# Side-chain swaps in a minibinder against a DUF961 domain-containing protein

The target is a DUF961 domain-containing protein: MKMAYLFKKFDFDEFNKGKLYMVKEAKEKYKWDREKMKETDEYEGVQLILEIKQDDYEYETKDGIVTGVNLNEEFQVLIPDGKIEDYEKLVARGFEAPVPVKVEGIQNAELFESKGKKPVLKVWADDVVKTTIDQSPSVGTNF

The starting minibinder is: GPEDDDAALDALPPEEHEILLRFLREYMEIRQQSAAAAGRFVREEARRHSPRVRSLILRIGAALARAGPLWKLAFERIMDMVRAAQARALRRQ

Co-folded model of the target and the binder:
């Protein structure tokens, strides 16, 4: 079967179960000019890097059910036409406690796989917002 | 503030990063049992060290106290910051 990846979608709703995130990075993203090898002045949105800080999803493996498989893994969230000032305060800074967040208004999610490289998850969403922490016993247990 | 925290960690030699890592590991054990006991431990541990290490122990302890129910997330982040600062310091030697 050829080009089968065109017909597979990343199931973000399932991925999202049991997860808590923090914002590691927020930056403005501009469209890339391939000929000049630089960014243009055409705004694309805010690119966030989210880091998984709680992972209670029950992964079925050949050795049984495990949790925490994706702790400290990162993925990208693009907020099309987002404003950087709405996200800067969510980024963890210094010794201050990280702000737990959730992703709202999922528009698309794609897993980009390349030979010999770690897959990259990219999500397009309406927003990333503060959330309240559920007092889960697994928060921070895997350090 | 927060910008000063990374600079203060980068000013330390790797052996002082190790002091902070030992402090953090013991803090974790105590804080799981009692926030009040962890606060006392911070003050006692801080008094045992030079002014700049003492300052960092007190700042870290205050941040962990302010984090409240988020203290484990704050702890993990601070551990990563100290480890990263130590790695940078070792590369400069």
């Amino acid at each position: 079967m050829k080009m089968a990846y065109l017909f597979k979608k990343f199931d973000f709703d399932e991925f999202n179960k049991g997860k808590l995130y923090m914002v590691k990075e927020a930056k403005e993203k501009y469209k890339w000019d391939r000929e000049k090898m630089k960014e243009t002045d055409e705004y694309e949105g805010v690119q966030l890097i989210l880091e998984i800080k709680q992972d209670d999803y029950e992964y079925e493996t050949k050795d049984g059910i495990v949790t925490g498989v994706n702790l400290n893994e990162e993925f990208q969230v693009l907020i099309p036409d987002g404003k950087i000032e709405d996200y800067e305060k969510l980024v963890a800074r210094g010794f201050e406690a990280p702000v737990p967040v959730k992703v709202e208004g999922i528009q698309n999610a794609e897993l980009f796989e390349s030979k010999g490289k770690k897959p990259v998850l990219k999500v397009w969403a309406d927003d990333v917002v503060k959330t309240t922490i559920d007092q889960s016993p697994s928060v921070g247990t895997n350090f | 503030g927060p910008e000063d925290d990374d600079a203060a960690l980068d000013a330390l030699p790797p052996e002082e990063h190790e002091i902070l890592l030992r402090f953090l590991r013991e803090y974790m054990e105590i804080r799981q049992q009692s926030a009040a006991a962890a606060g006392r431990f911070v003050r006692e541990e801080a008094r045992r060290h030079s002014p700049r290490v003492r300052s960092l122990i007190l700042r870290i302890g205050a941040a962990l106290a302010r984090a409240g129910p988020l203290w484990k997330l704050a702890f993990e982040r601070i551990m990563d910051m100290v480890r990263a600062a130590q790695a940078r310091a070792l590369r400069r030697q």

However plausible they seem, all structures and binding effects here are computed predictions, not measurements.

## Tyrosine in place of Asp5

Problem: Does this swap in the binder's helix 1 strengthen or weaken the complex?

Solution: It is predicted to weaken it, so the starting design remains the incumbent. Asp5 rests against target Gly94 and Phe95 and hydrogen-bonds to the latter's backbone. With tyrosine, the binder cannot be placed reliably, suggesting that a bulky ring cannot reproduce this short polar link.

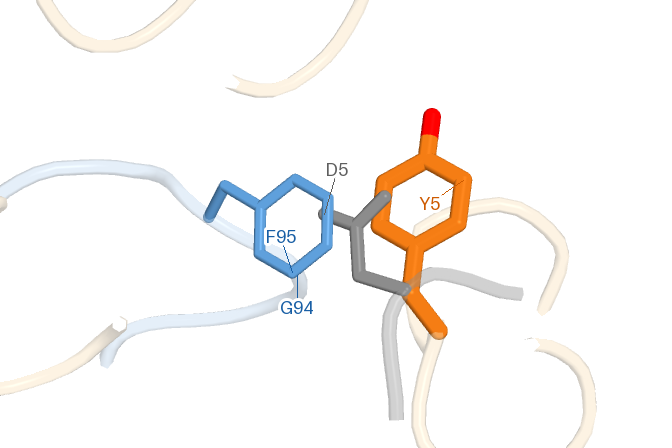
Tyrosine (orange) in place of binder Asp5 (gray), with target Gly94 and Phe95 (blue). Only one of the repeated predictions is pictured each time, with dashes for its possible hydrogen bonds; the text counts only contacts that most of the models share.

## Valine in place of Ala67

Problem: Where does this helix 4 variant stand relative to the incumbent?

Solution: Behind it in predicted binding. Ala67 only grazes target Ala97. Valine presses against target Ala97 and Pro98, but binder Leu73 loses that proline, so the branched side chain may crowd its neighbor.

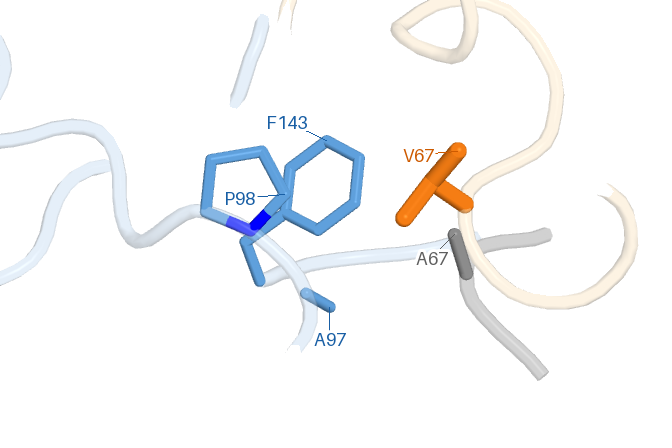
Valine in place of Ala67, with target Ala97, Pro98 and Phe143.

## Glutamate in place of Asp10

Problem: What happens to binding with a longer acid in helix 1?

Solution: Predicted binding improves, and Glu10 is carried forward. Neither residue keeps a steady hold on the target, so the contacts do not explain the gain.

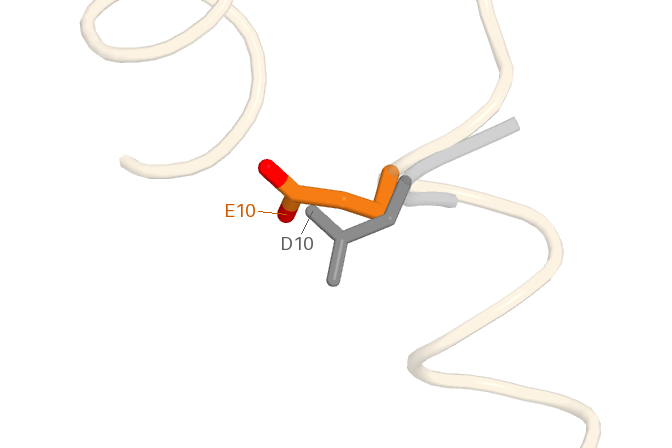
Glutamate in place of Asp10, with no target residue nearby.

## Glutamate in place of Asp80

Problem: How does the same swap fare in helix 5?

Solution: About equally in the prediction, and the incumbent stays. Neither acid steadily engages the target, and binder Leu73 loses target Val139 at no evident cost.

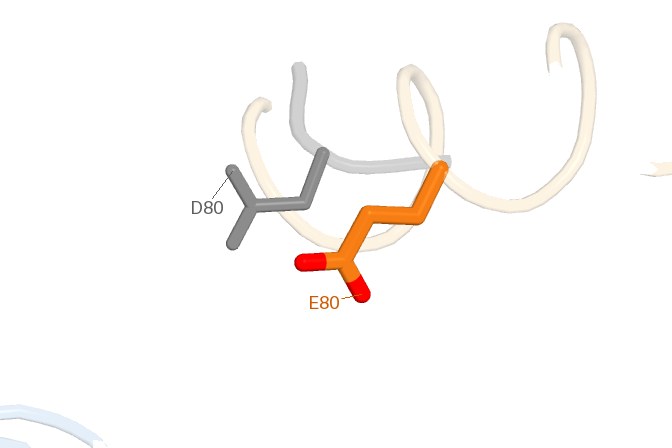
Glutamate in place of Asp80, with no target residue nearby.

## Serine in place of Met28, histidine in place of Arg59, tyrosine in place of Leu70

Problem: Do these swaps strengthen or weaken the complex?

Solution: They weaken the modelled complex. His59 still meets target Phe95, but Ser28 gives up target Phe143, and Tyr70, in a loop, keeps target Pro100 while losing Ile133. Binder Leu73 also loses target Val139. Reduced nonpolar packing is a plausible cause, though no single swap can be blamed.

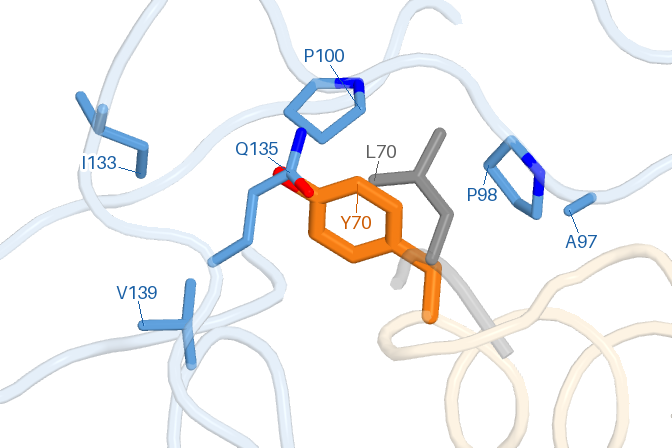
Tyrosine in place of Leu70, with target residues including Pro100 and Ile133.

## Aspartate in place of Glu3

Problem: Where does a shorter acid in helix 1 leave the binder?

Solution: Level with the incumbent in predicted binding, so Glu3 stays. Aspartate forms a salt bridge with target Arg93, which glutamate only brushes in the incumbent. Competition from water may limit that bridge's value.

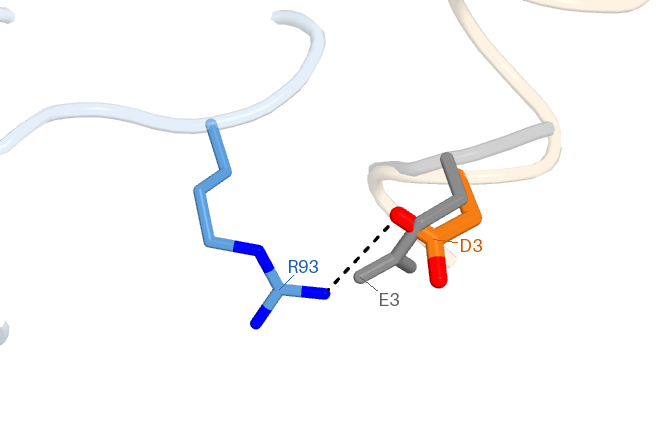
Aspartate in place of Glu3, with target Arg93.

## Methionine in place of Ile60, isoleucine in place of Arg77, threonine in place of Met81

Problem: What happens to binding if we make all three swaps?

Solution: Predicted binding gets far weaker, with no reliable bound arrangement. In the incumbent, Ile60 and Met81 flank target Phe95, while Arg77 meets target Ala92 and hydrogen-bonds to the backbone of target Gly94. An isoleucine side chain cannot make that bond, and threonine offers less nonpolar surface; either could contribute.

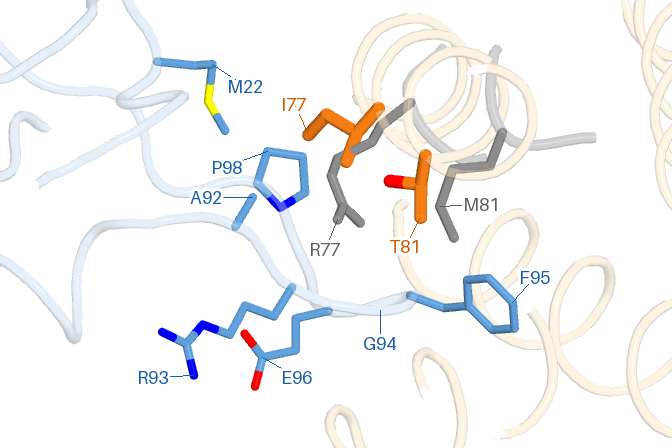
Isoleucine in place of Arg77 and threonine in place of Met81, with target residues including Ala92, Gly94 and Phe95.

## Tyrosine in place of Asp5, with Glu10 present

Problem: How does this swap fare on the current incumbent?

Solution: Worse, by prediction. The binder shifts, and Tyr5 keeps none of aspartate's contacts with target Gly94 and Phe95. Binder Asp6 picks up Phe95, but binder Leu9 loses it and binder Pro2 leaves target Arg93. Asp5 therefore seems to position helix 1.

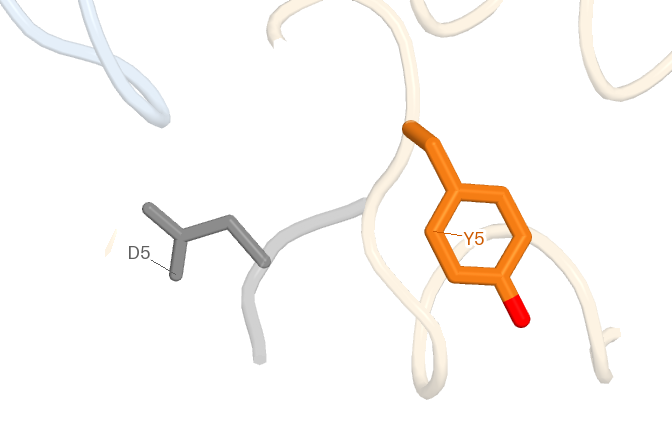
Tyrosine in place of Asp5, with the old binder overlaid on the new pose and no target residue nearby.

## Alanine in place of Arg25

Problem: Does trimming this helix 2 side chain strengthen or weaken the complex?

Solution: It is predicted to do neither, and Arg25 stays. Neither residue consistently touches the target here, so there is probably little to lose.

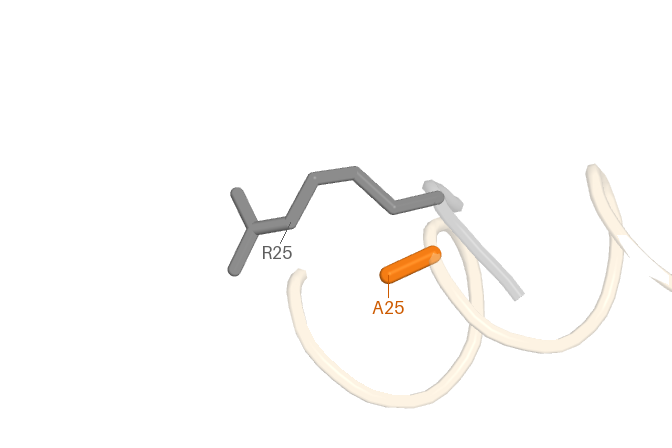
Alanine in place of Arg25, with no target residue nearby.

## Tyrosine in place of Leu9, phenylalanine in place of Lys72, aspartate in place of Leu73

Problem: Where does this variant stand against the incumbent?

Solution: Far behind in predicted binding, with no dependable placement. In the incumbent, Lys72 has no steady partner, Leu9 meets target Phe95, and Leu73 nestles among target Lys53, Pro98, Ile133 and Val139. Burying an acid in that largely nonpolar patch is probably costly, though the other swaps may share the blame.

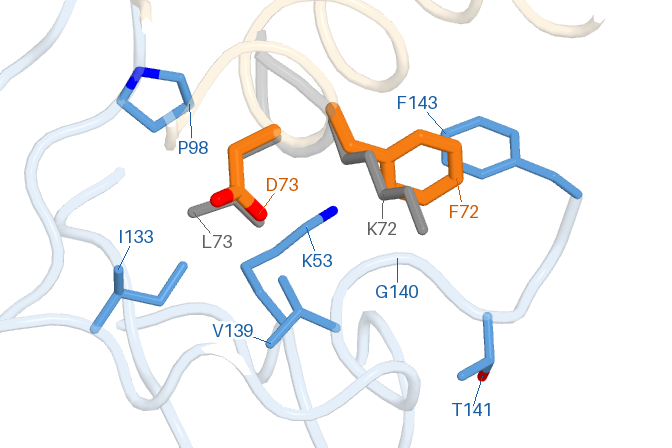
Aspartate in place of Leu73 and phenylalanine in place of Lys72, overlaid on the earlier pose, with target residues including Lys53, Pro98 and Val139.

## Valine in place of Met28, tyrosine in place of Leu73, methionine in place of Ile78

Problem: What happens to binding with these uncharged replacements?

Solution: Modelled binding gets weaker. Met78 retains target Phe95, Val28 loses target Phe143, and Tyr73 trades target Ile133 and Val139 for Met22. The binder shifts: its Ala67 and Leu70 reach target Pro98, Leu70 leaves target Ile133, and its Glu76 loses a salt bridge to target Lys53. The larger ring may drive this, but it is not tested alone.

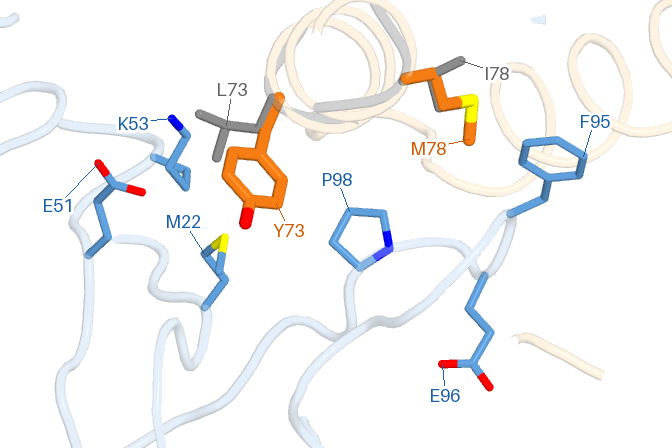
Tyrosine in place of Leu73 and methionine in place of Ile78, with the old binder overlaid on the new pose near target Met22, Lys53, Phe95 and Pro98.

## Leucine in place of His17

Problem: How does this helix 2 variant fare?

Solution: About equally in the prediction, so His17 stays. Neither residue holds the target, and a new contact between binder Arg77 and target Arg93 brings no clear benefit.

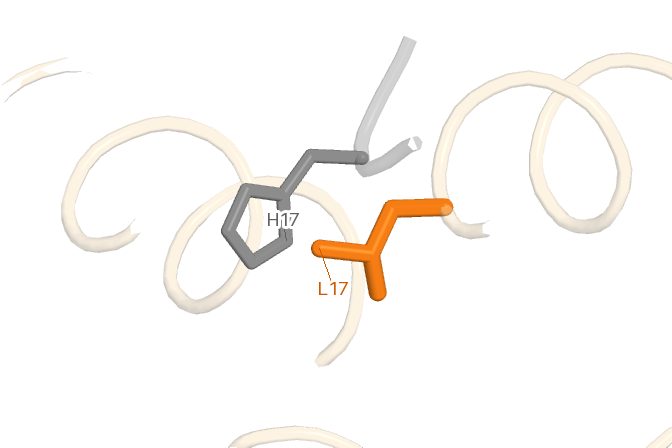
Leucine in place of His17, with no target residue nearby.

## Aspartate in place of Glu3, serine in place of Glu76, glutamate in place of Asp80

Problem: Do these polar swaps strengthen or weaken the complex?

Solution: They are predicted to strengthen it, and all three join the incumbent. Ser76 replaces the salt bridge to target Lys53 with side-chain and backbone hydrogen bonds. Asp3 pairs with target Arg93, and Glu80 reaches target Asn72. Binder Leu70 gains target Ala97, while binder Leu73 gains target Pro100 and cedes target Val139 to binder Lys72.

The smaller serine may let helix 5 settle more snugly. Asp3 and Glu80 each make little difference alone, which points to Ser76 or to the combination.

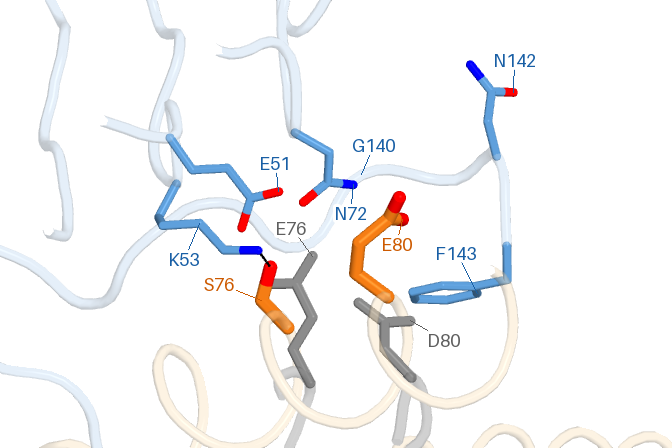
Serine in place of Glu76 and glutamate in place of Asp80, with target residues including Glu51, Lys53 and Asn72.

## Tryptophan in place of both Leu56 and Ile60, leucine in place of Lys72

Problem: Where does this variant stand against the new incumbent?

Solution: Far behind in predicted binding, and its position on the target is uncertain. Leu56 and Ile60 lie against target Phe95, and Lys72 against target Val139. Two tryptophans a helical turn apart may overfill the space around Phe95, although the leucine's effect cannot be separated.

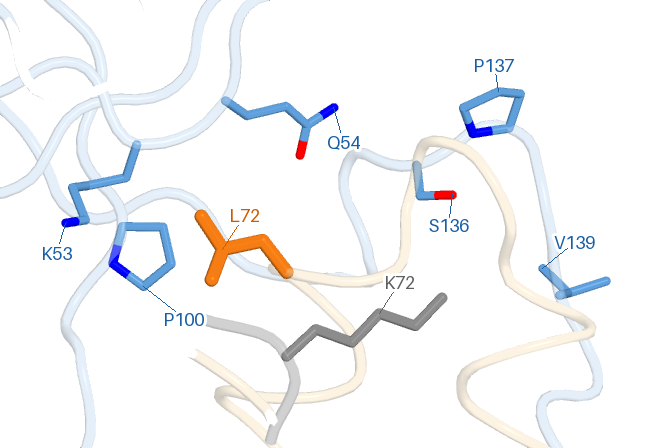
Leucine in place of Lys72, with target residues including Ser136, Pro137 and Val139.

## Valine in place of Arg83

Problem: What happens to binding with this helix 5 swap?

Solution: Predicted binding is roughly unchanged, and Arg83 stays. Arginine hydrogen-bonds to the backbone of target Asn142 and Phe143 and leans on the latter, which valine merely skims. Binder Asp3 also loses its bridge to target Arg93, so these links appear dispensable.

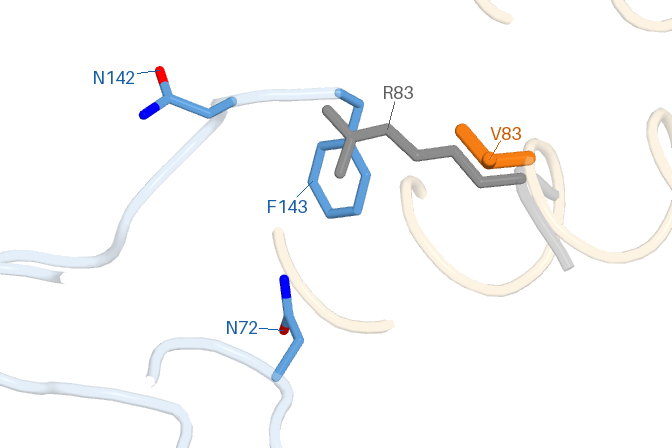
Valine in place of Arg83, with target Asn72, Asn142 and Phe143.

## Glycine in place of Leu70, asparagine in place of Arg77, lysine in place of Ile78

Problem: How does this variant fare against the target?

Solution: Far worse by prediction, with no trustworthy complex. Glycine removes the side chain covering target Ala97 and Ile133. Asparagine probably lacks arginine's reach to target Met22, Ala92, Pro98 and the Gly94 backbone. Lysine brings a charge where isoleucine meets target Phe95. Any of these could matter.

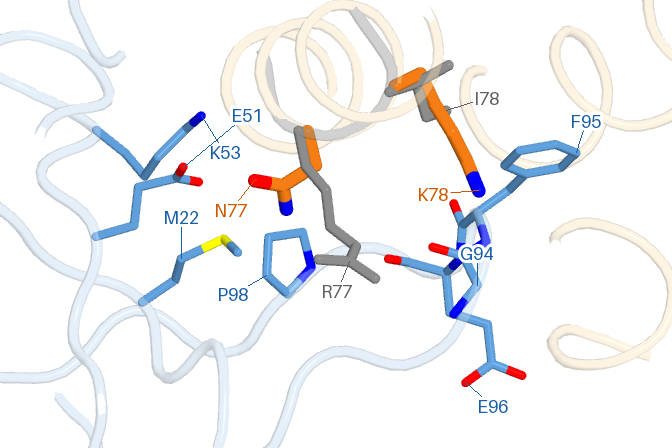
Asparagine in place of Arg77 and lysine in place of Ile78, overlaid on the earlier pose, with target residues including Met22, Gly94 and Phe95.

## Alanine in place of Arg83

Problem: Does this swap strengthen or weaken the complex?

Solution: Neither, in the model, and the incumbent stands. Alanine drops arginine's contacts with target Asn142 and Phe143, and binder Asp3 again loses its bridge to target Arg93. The target's tail may be too mobile for these arginine bonds to count for much.

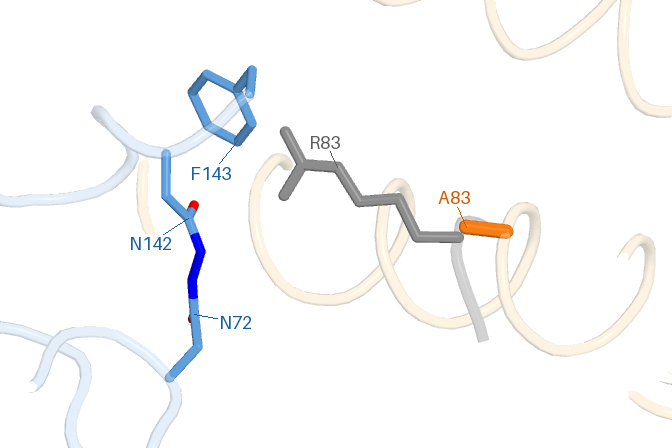
Alanine in place of Arg83, with target Asn72, Asn142 and Phe143.

## Arginine in place of Leu21

Problem: Where does this helix 2 variant stand?

Solution: Ahead in predicted binding, and it becomes the incumbent. Leucine has no steady target partner, whereas the longer arginine donates a hydrogen bond to the backbone of target Asn142. This may outweigh binder Arg83 losing target Phe143 and binder Lys72 losing target Val139.

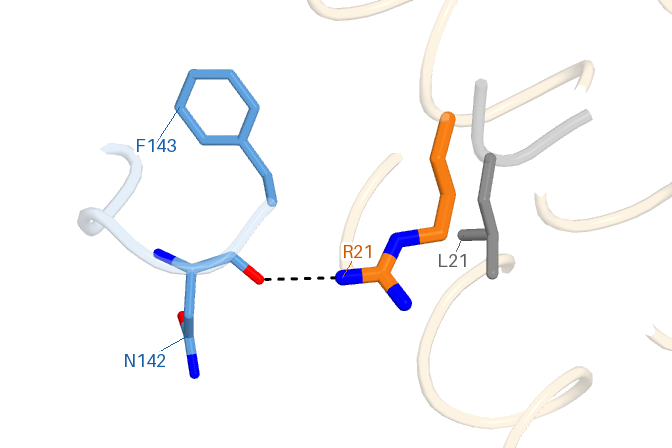
Arginine in place of Leu21, with target Asn142 and Phe143.

## Isoleucine in place of Asp5, tryptophan in place of Ala63, tyrosine in place of Arg77

Problem: What happens to binding with these swaps together?

Solution: Predicted binding gets far weaker, and no convincing complex emerges. The variant replaces the side chains that hydrogen-bond to the backbone of target Gly94 and Phe95, and adds bulk where the small Ala63 meets Phe95. Lost bonds and crowding are both plausible causes.

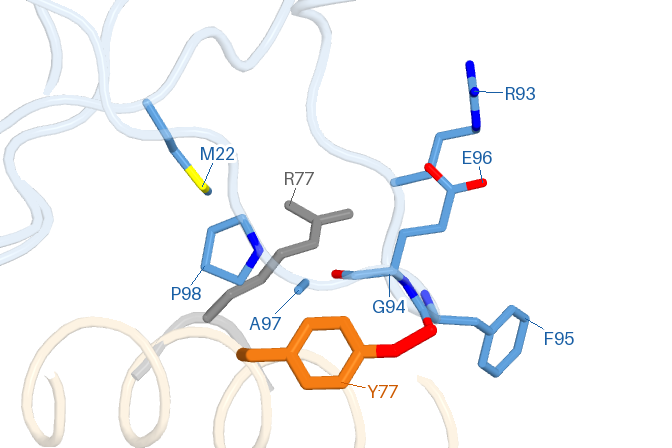
Tyrosine in place of Arg77, with target residues including Met22, Gly94 and Pro98.

## What the predictions favor

The best design carries Asp3, Glu10, Arg21, Ser76 and Glu80. Its interface is modelled with confidence, and it is predicted to bind far better than the start.

Its sequence is: GPDDDDAALEALPPEEHEILRRFLREYMEIRQQSAAAAGRFVREEARRHSPRVRSLILRIGAALARAGPLWKLAFSRIMEMVRAAQARALRRQ

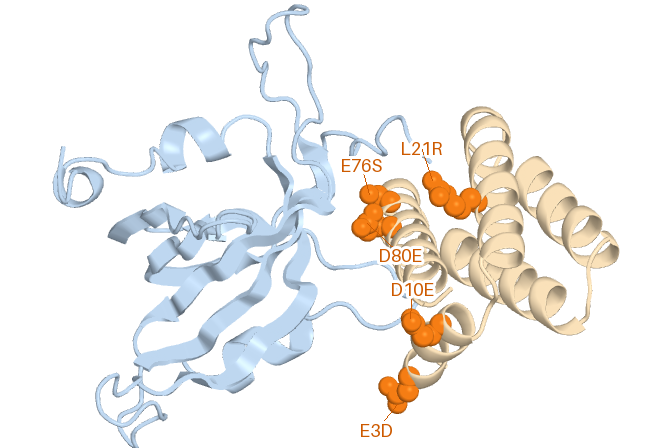
The final complex, with the target pale blue, the binder pale orange and the side chains that differ from the start as orange spheres.

The predictions favor a snug, mostly nonpolar cradle for target Phe95, built from binder Leu9, Leu56, Arg59, Ile60, Ala63, Ile78 and Met81. Beside it, they favor a short polar Asp5 and a long Arg77, both bonded to the target's backbone. Aliphatic side chains at binder positions 70 and 73 suit the patch around target Ala97, Pro98, Pro100 and Ile133, with a small residue at binder position 67. Much of this rests on grouped swaps, so individual requirements remain inferences.

At the edges, the predictions favor binder Arg21 reaching target Asn142, and binder Ser76 at target Lys53 in company with binder Asp3 and Glu80. Binder Glu10 helps for no visible reason, while positions 17, 25 and 83 tolerate the swaps tried. The predictions disfavor tyrosine at binder position 5, and combinations that crowd target Phe95, add charge to the nonpolar contacts or remove binder Arg77.